# Substitutions in an antibody against a ParE-like toxin

Target, a bacterial ParE-like toxin domain-containing protein: MISHTTDRFRKALKELPDHIQHQAKVAFELWKKNPYHPSLRFKQIHSSKPIYSVRIGRGYRAIGVQEDEVMIWFWIGSHADYDKLITQI

Starting antibody Fv: VH: QVQLVQSGAEVKKPGASVKLSCKASGFTSNRLIISWVRQAPGQGLEWMGEIIFKDGKTNYAQKFQGRVTITADTSTSTAYMELSSLRSEDTAVYYCARVLRFPIPFPGVEYITYISSWGQGTLVTVSS VL: DIQMTQSPSSLSASVGDKVTITCHASQGINENLAWYQQKPGKAPKPLIYANTLLGSGVPSRFSGGGSGADYTLTISSLQPEDFATYYCQQLWRFPFTFGQGTKVEIK

Predicted starting complex, target first:
């Protein structure tokens, strides 16, 4: 599995606490090796589009879009912001 | 690993048509998109068009509109490109390429698109 | 159509040199830019997509940058296998046009 991030994602990540930035890095390396690892809670969050979420620590999630073996992470934020965002998808 | 295998070289006379094939394998998604790009001898790359296998939707460069037809057979994962009314300047290597298109839903519908793999190329020679 | 202009058309460099290739779009393309390497007789090889994302197996000496209408490909320390022709491509609006290419030659 190949994991990439957008510019918007990277800017959002830099605004998060340092320990969350580290947890995100660990999660993405784990996703590359085993995307179905239980700690990731990797799941499709759109009924027809290849849009997925993964858990980053206890209070954060990341959203990406996948084709084949390539994932592009385009959003990261708190679980509260995530809940609000997924109603718009 | 996605592989794109193209049909063999063609020699044509001006005014004829050519139909090239591109068979895709090794993909895991039903969202296959194939584009066609050509390169005349000693020249750069020229995008011709694409097809989305799921719905058969095509996009063509205006330069080729009316002469190019791109089709797909989803059951065999094969794209075809037919170019009609051939001229000597159509002599080129024709590549098919797998397009990855990533729908980003925010703030509006935006896409990240790139060509992830290329076929080996098919030389088409148009000579009188 | 969005016109893509690469600069320079060719350059000569030595192994170990830093090489920078620029690509100018006739309008903003919102970082929807890819870079390809092509060697004679071979299909293009993807290097970079979405301006800054390295393709699979691409060495870290390759990097992309820029925004709006002006983009760069940088090779931080040129290697013998890097002598090739490089193309940019915009992937923002149909038709997905290419730059004319930049040939990197050994000095």
């Amino acid at each position: 599995m190949i994991s990439h991030t957008t510019d918007r994602f990277r800017k959002a990540l830099k605004e998060l606490p340092d320990h969350i930035q580290h947890q995100a890095k660990v999660a993405f390396e784990l996703w590359k090796k085993n995307p179905y690892h239980p700690s990731l809670r990797f799941k499709q969050i759109h009924s027809s589009k290849p849009i997925y979420s993964v858990r980053i620590g206890r209070g954060y999630r990341a959203i990406g879009v996948q084709e084949d073996e390539v994932m592009i992470w385009f959003w990261i934020g708190s679980h509260a912001d995530y809940d609000k965002l997924i109603t718009q998808i | 690993q996605v592989q794109l295998v193209q049909s063999g070289a063609e020699v044509k006379k001006p005014g004829a048509s050519v139909k090239l094939s591109c068979k895709a394998s090794g993909f895991t998604s039903n969202r296959l998109i194939i584009s066609w790009v050509r390169q005349a001898p000693g020249q750069g790359l020229e995008w011709m068009g694409e097809i989305i296998f799921k719905d058969g939707k095509t996009n063509y460069a205006q330069k080729f509109q009316g002469r190019v037809t791109i089709t797909a057979d989803t059951s065999t994962s094969t794209a075809y490109m037919e170019l009609s009314s051939l001229r000597s300047e159509d002599t080129a290597v024709y590549y098919c390429a797998r397009v990855l298109r990533f729908p980003i839903p925010f703030p509006g519908v935006e896409y990240i698109t790139y060509i992830s793999s290329w076929g080996q190329g098919t030389l088409v020679t148009v000579s009188s | 159509d969005i016109q893509m202009t690469q600069s320079p058309s060719s350059l000569s460099a030595s192994v170990g040199d830093k090489v920078t290739i620029t690509c100018h779009a006739s309008q903003g393309i919102n970082e929807n830019l890819a870079w390809y390497q092509q060697k004679p007789g071979k299909a293009p090889k993807p290097l970079i997509y979405a301006n800054t994302l390295l393709g699979s197996g691409v060495p870290s000496r390759f990097s992309g940058g820029g925004s709006g209408a002006d983009y760069t490909l940088t090779i931080s320390s040129l290697q013998p296998e890097d002598f090739a022709t490089y193309y940019c491509q915009q992937l923002w609006r149909f038709p997905f046009t290419f730059g004319q290419g930049t040939k990197v030659e050994i000095k």

The site lies mostly on the target's strands, which present His4 and the hydrophobic Ile51, Val65, Val70, Ile72, Phe74 and Trp75. It also includes an acidic stretch, Glu67 to Glu69, and the helical residues Asp7, Arg8 and Leu85.

Antibody residues are marked HC (heavy chain) or LC (light chain) and numbered sequentially along each chain; unmarked residues are the target's. All structures and binding effects here are computed, not measured. Each step starts from, and is compared with, the best design so far.

## Step 1: HC Phe102→Met + HC Pro107→Val

What happens when CDR-H3 gives up an aromatic ring and a proline?

Prediction: A large loss, so neither substitution is kept. HC Phe102 originally lies against Val65, Gln66, Glu67, Val70 and Ile72, while HC Pro107 grazes Arg8. The variant cannot be placed reliably on the target. Flexible methionine may replace the ring poorly, or removing proline may loosen the loop.

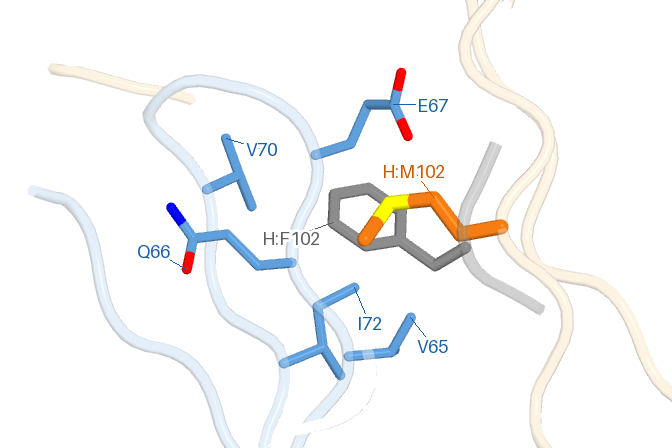
HC Phe102→Met, with the old side chain gray, the new one orange, and target residues including Val65, Val70 and Ile72 blue. Here and below, any dashes link polar atoms that lie close in one sampled model; the discussion ignores those that don't recur across predictions.

## Step 2: HC Phe27→Ile + HC Ile104→Thr

How do two smaller side chains, one of them polar, fare?

Prediction: Predicted affinity decreases sharply, and the starting design stays. Beforehand, HC Ile104 rests on Phe74 and HC Phe27 only brushes Asp68; afterward, no dependable binding geometry emerges. Threonine plausibly offers Phe74 too little hydrophobic surface, though either substitution could be responsible.

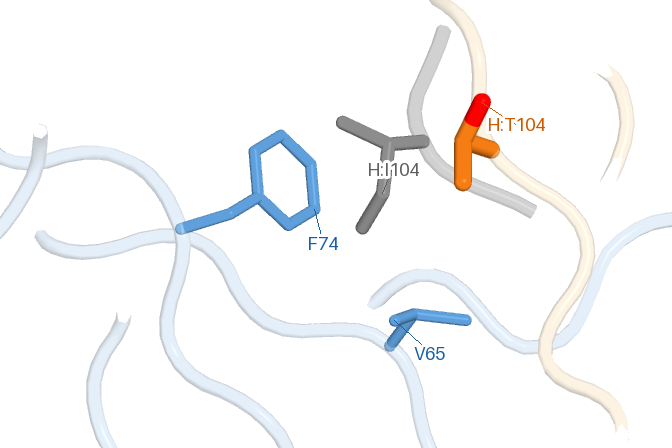
HC Ile104→Thr with Val65 and Phe74.

## Step 3: HC Pro103→Asp + HC Phe106→Tyr

What follows from adding a carboxylate and a hydroxyl to CDR-H3?

Prediction: The modelled interface improves, and both substitutions carry forward. HC Tyr106 retains Phe74 and Leu85 and gains Trp75, giving up Ile89 and a backbone hydrogen bond to Arg8. HC Asp103 only skims Lys49 and Val65, where proline packed against both and Pro50. The Trp75 contact may help, but with so much packing lost, the contacts do not fully explain the gain.

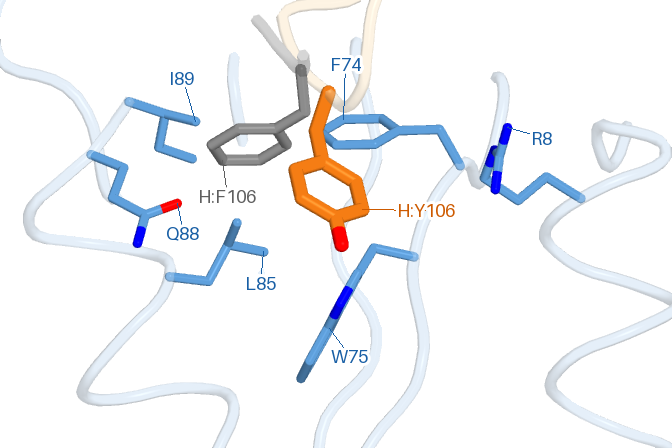
HC Phe106→Tyr with Arg8, Phe74, Trp75, Leu85 and Ile89.

## Step 4: HC Leu100→Ala + HC Ile104→Val

What does trimming two aliphatic side chains do?

Prediction: A large predicted loss follows, and the pair is dropped. HC Ala100 loses leucine's packing against Asp68, and the backbones of HC Thr28 and HC Ser29 stop hydrogen bonding to that residue. HC Val104 still meets Phe74. The shorter side chains may let the loops shift, at a cost that a new salt bridge from HC Arg98 to Glu67 does not offset.

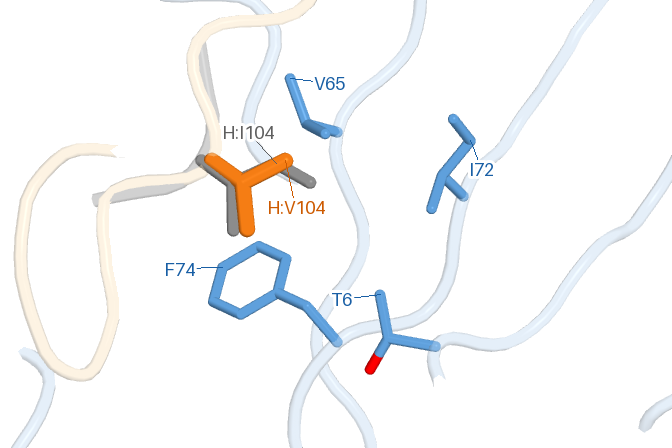
HC Ile104→Val with Val65, Ile72 and Phe74.

## Step 5: LC Leu53→Phe + LC Leu54→Lys

How does the interface respond to a ring and a charge in CDR-L2?

Prediction: Predicted affinity increases, and both substitutions are kept. LC Leu53 reaches only His4, whereas phenylalanine also covers Thr5 and Ile72. LC position 54 hardly meets His4 before or after, so the broader ring is the likelier contributor.

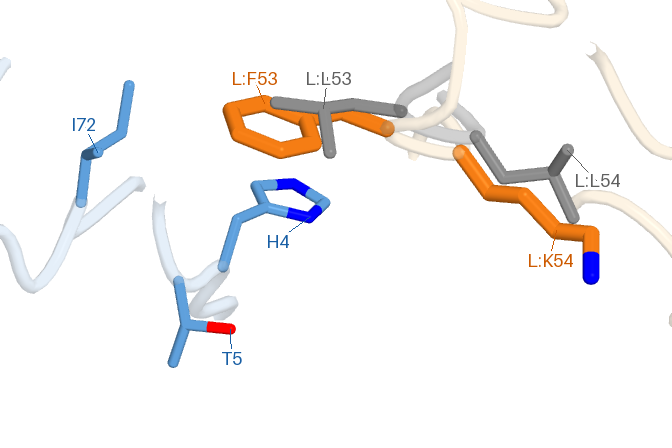
LC Leu53→Phe + LC Leu54→Lys with His4, Thr5 and Ile72.

## Step 6: HC Phe27→Arg + HC Thr28→Asn + HC Tyr106→Gln

What if two rings and a threonine become flexible polar residues?

Prediction: Predicted binding is essentially unchanged, and the set is not adopted. Neither new CDR-H1 residue holds a contact, so the backbone hydrogen bond from HC position 28 to Asp68 disappears. HC Gln106 loses Trp75 and Leu85 but stays against Arg8 and Phe74. Its new hydrogen bond to the Phe74 backbone may compensate.

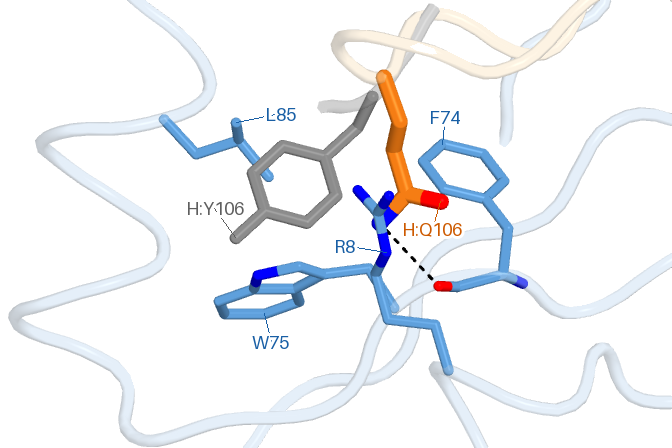
HC Tyr106→Gln with Arg8, Phe74, Trp75 and Leu85.

## Step 7: HC Pro105→Leu + HC Tyr106→Ile

Do branched aliphatic residues suit the surface around Phe74?

Prediction: The modelled interface deteriorates, so neither is retained. HC Leu105 keeps proline's contacts with Ile51 and Ile89 but loses Phe74, and HC Ile106 falls short of Leu85. Hydrophobicity alone seems insufficient here; shape and loop rigidity probably matter too.

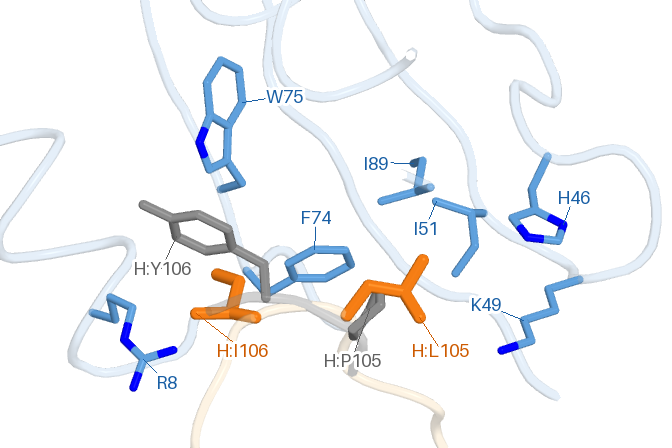
HC Pro105→Leu + HC Tyr106→Ile with Arg8, Ile51, Phe74, Trp75 and Ile89.

## Step 8: HC Ile112→Met + LC Tyr49→His

What comes of changing the partners of Ile72 and His4?

Prediction: The pair is predicted to impair binding and is set aside. LC Tyr49, a framework residue, packs against His4 and hydrogen bonds to it. Histidine does neither, perhaps for lack of reach. HC Met112 also makes only glancing contact with Ile72, where isoleucine sat closely.

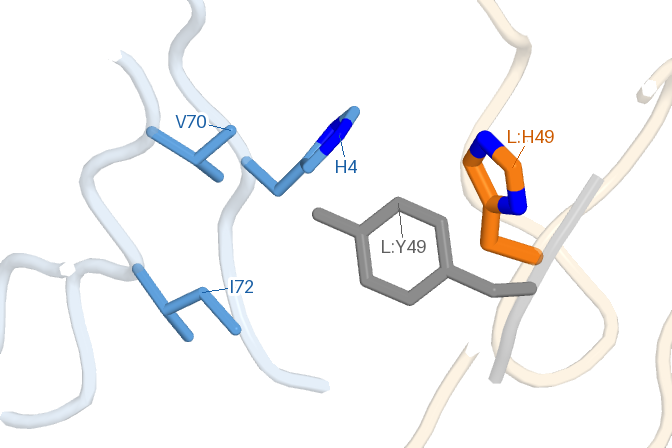
LC Tyr49→His with His4, Val70 and Ile72.

## Step 9: HC Ser29→His + HC Arg98→Leu

What happens when two partners of the acidic stretch are replaced?

Prediction: Predicted affinity holds about level, and the best design so far stands. HC Ser29's hydrogen bonds to Glu67 and Asp68 vanish, as does HC Arg98's salt bridge with Asp68. Such bonds may bring little net benefit because water competes for the same groups.

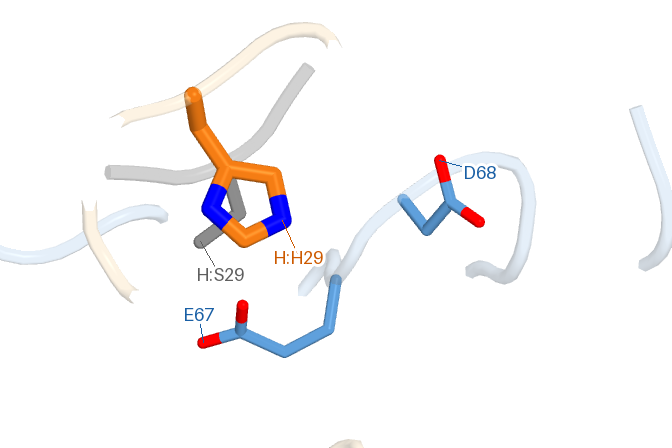
HC Ser29→His with Glu67 and Asp68.

## Step 10: HC Ser29→Met + HC Pro105→Tyr

How does added bulk in both CDR-H1 and CDR-H3 fare?

Prediction: This is a predicted loss, and both are discarded. HC Met29 lacks serine's hydrogen bonds, while HC Tyr105 keeps Ile51 and Phe74 but trades Ile89 for Lys49. Since step 9 tolerates losing those hydrogen bonds, replacing the proline is the more probable cause.

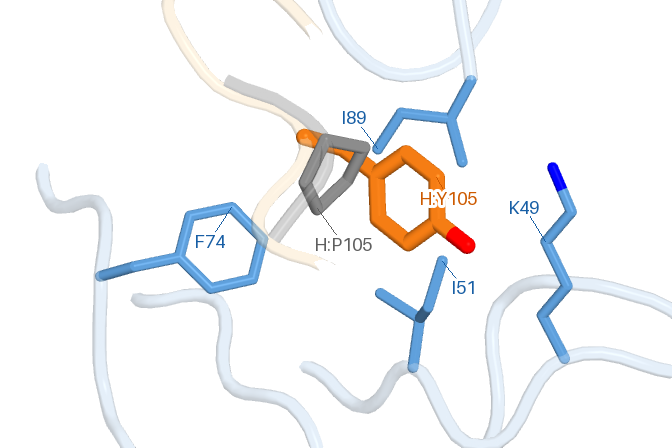
HC Pro105→Tyr with Lys49, Ile51, Phe74 and Ile89.

## Step 11: HC Arg31→Lys + HC Arg98→Gly

What is the effect of exchanging two arginines?

Prediction: Little changes in predicted binding, and neither substitution carries forward. HC Gly98 cannot form the salt bridge with Asp68. HC Lys31 makes one with Glu67 in place of arginine's packing against Pro50, so one charge pair may stand in for another.

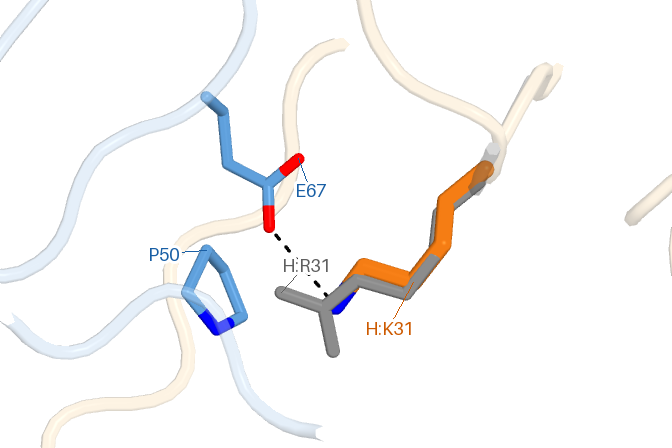
HC Arg31→Lys with Pro50 and Glu67.

## Step 12: HC Arg31→Pro + HC Tyr106→Phe + LC Tyr49→Thr

What if the original phenylalanine returns alongside two other substitutions?

Prediction: Predicted affinity decreases, and all three are dropped. HC Pro31 and LC Thr49 make no lasting contact, forfeiting the interactions with Pro50 and His4. HC Phe106 recovers Ile89 and its backbone hydrogen bond to Arg8 but loses Trp75. As in step 8, removing LC Tyr49 may be costly, even though HC Tyr114 now hydrogen bonds to His4.

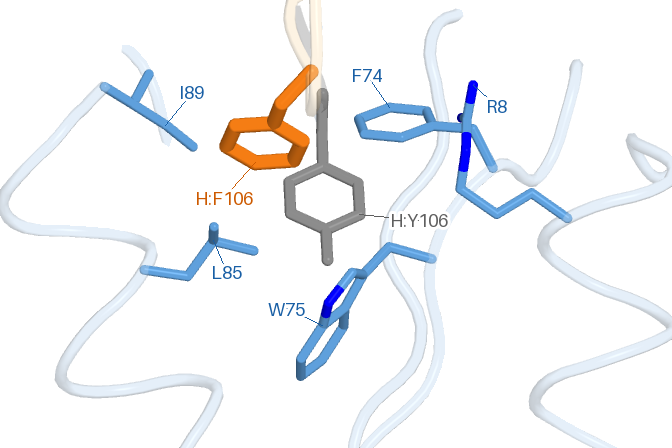
HC Tyr106→Phe with Arg8, Phe74, Trp75, Leu85 and Ile89.

## Step 13: HC Arg101→Asp + HC Phe102→Ile

How does a charge reversal beside a smaller hydrophobic residue play out?

Prediction: The modelled interface deteriorates greatly, and the pair is rejected. HC Ile102 keeps Val65, Glu67 and Ile72 but misses Val70. HC Asp101 loses arginine's faint contact with Glu67. Both poorer hydrophobic coverage and repulsion from the acidic stretch could contribute.

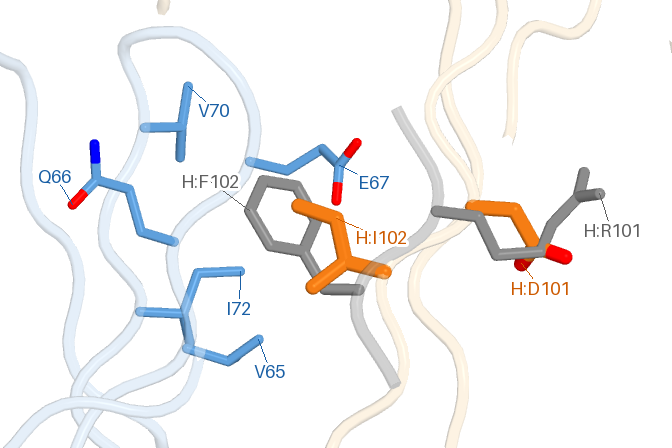
HC Arg101→Asp + HC Phe102→Ile with Val65, Glu67, Val70 and Ile72.

## Step 14: HC Gly108→Arg + HC Glu110→Tyr + HC Ile115→Phe

What results from enlarging three CDR-H3 residues that have no stable target contact?

Prediction: The set is predicted to improve binding, and all three are kept. The contacts do not explain why: HC Tyr110 merely brushes Thr6, the other two remain unengaged, and some packing against Asp68 and Ile51 is lost elsewhere. A better supported loop or a more positive charge might be responsible.

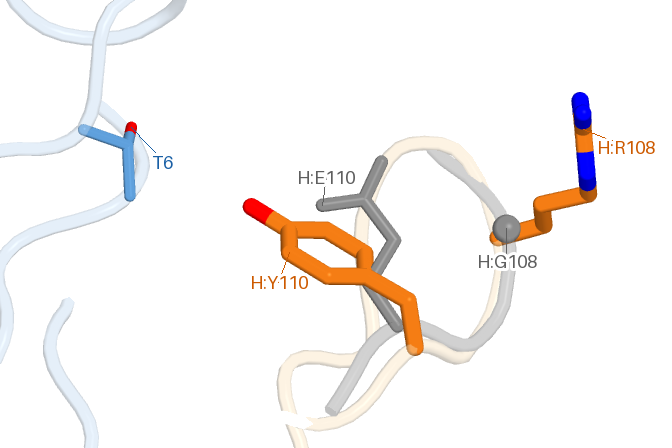
HC Gly108→Arg + HC Glu110→Tyr with Thr6.

## Step 15: HC Phe102→Lys + HC Pro105→Tyr

What do a lysine near Glu67 and a tyrosine near Phe74 bring?

Prediction: Predicted affinity decreases steeply, so neither stays. The variant has no reliable modelled placement, leaving its contacts unknown. Lysine would put a charge where HC Phe102 covers Val65, Val70 and Ile72, plausibly adding to any cost of removing HC Pro105 from Phe74 and Ile89.

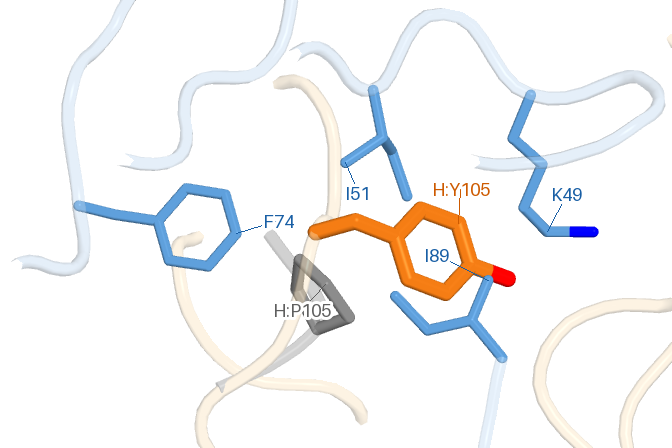
HC Pro105→Tyr with Lys49, Ile51, Phe74 and Ile89.

## The resulting design

The best design overall comes from step 14 and shows a large predicted gain over the start. It carries HC Pro103→Asp + HC Phe106→Tyr + HC Gly108→Arg + HC Glu110→Tyr + HC Ile115→Phe + LC Leu53→Phe + LC Leu54→Lys.

Final sequence: VH: QVQLVQSGAEVKKPGASVKLSCKASGFTSNRLIISWVRQAPGQGLEWMGEIIFKDGKTNYAQKFQGRVTITADTSTSTAYMELSSLRSEDTAVYYCARVLRFDIPYPRVYYITYFSSWGQGTLVTVSS VL: DIQMTQSPSSLSASVGDKVTITCHASQGINENLAWYQQKPGKAPKPLIYANTFKGSGVPSRFSGGGSGADYTLTISSLQPEDFATYYCQQLWRFPFTFGQGTKVEIK

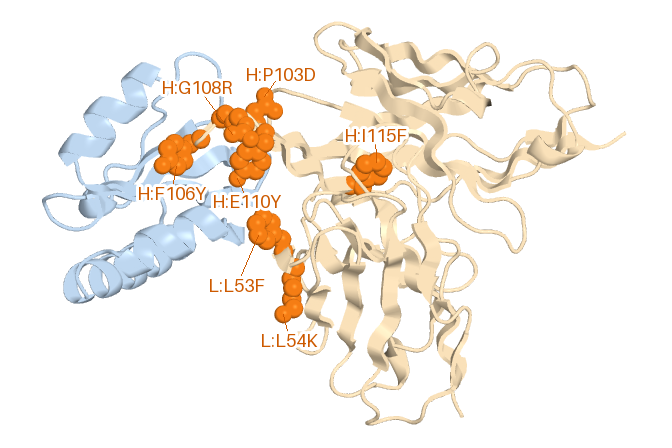
The final complex, with the target pale blue, the antibody pale orange and side chains that differ from the start as orange spheres.

## What this target wants from a binder

No substitution is tested alone, so each position's role is inferred. The predictions favor a closely fitted hydrophobic CDR-H3: phenylalanine at HC 102 over Val65, Val70 and Ile72, with isoleucine at HC 104 and proline at HC 105 against Phe74. At HC 106 they favor tyrosine, which reaches Trp75 and Leu85, although a hydrogen-bonding glutamine appears tolerable. Around His4 and Ile72, they favor the aromatic LC Tyr49 and LC Phe53, together with HC Ile112.

The polar partners of Glu67 and Asp68, at HC 28, 29, 31 and 98, look more replaceable. The predictions argue against shortening HC Leu100 or HC Ile104, replacing HC Pro105 or LC Tyr49, and especially removing the ring of HC Phe102, since every replacement tried there accompanies a large predicted loss.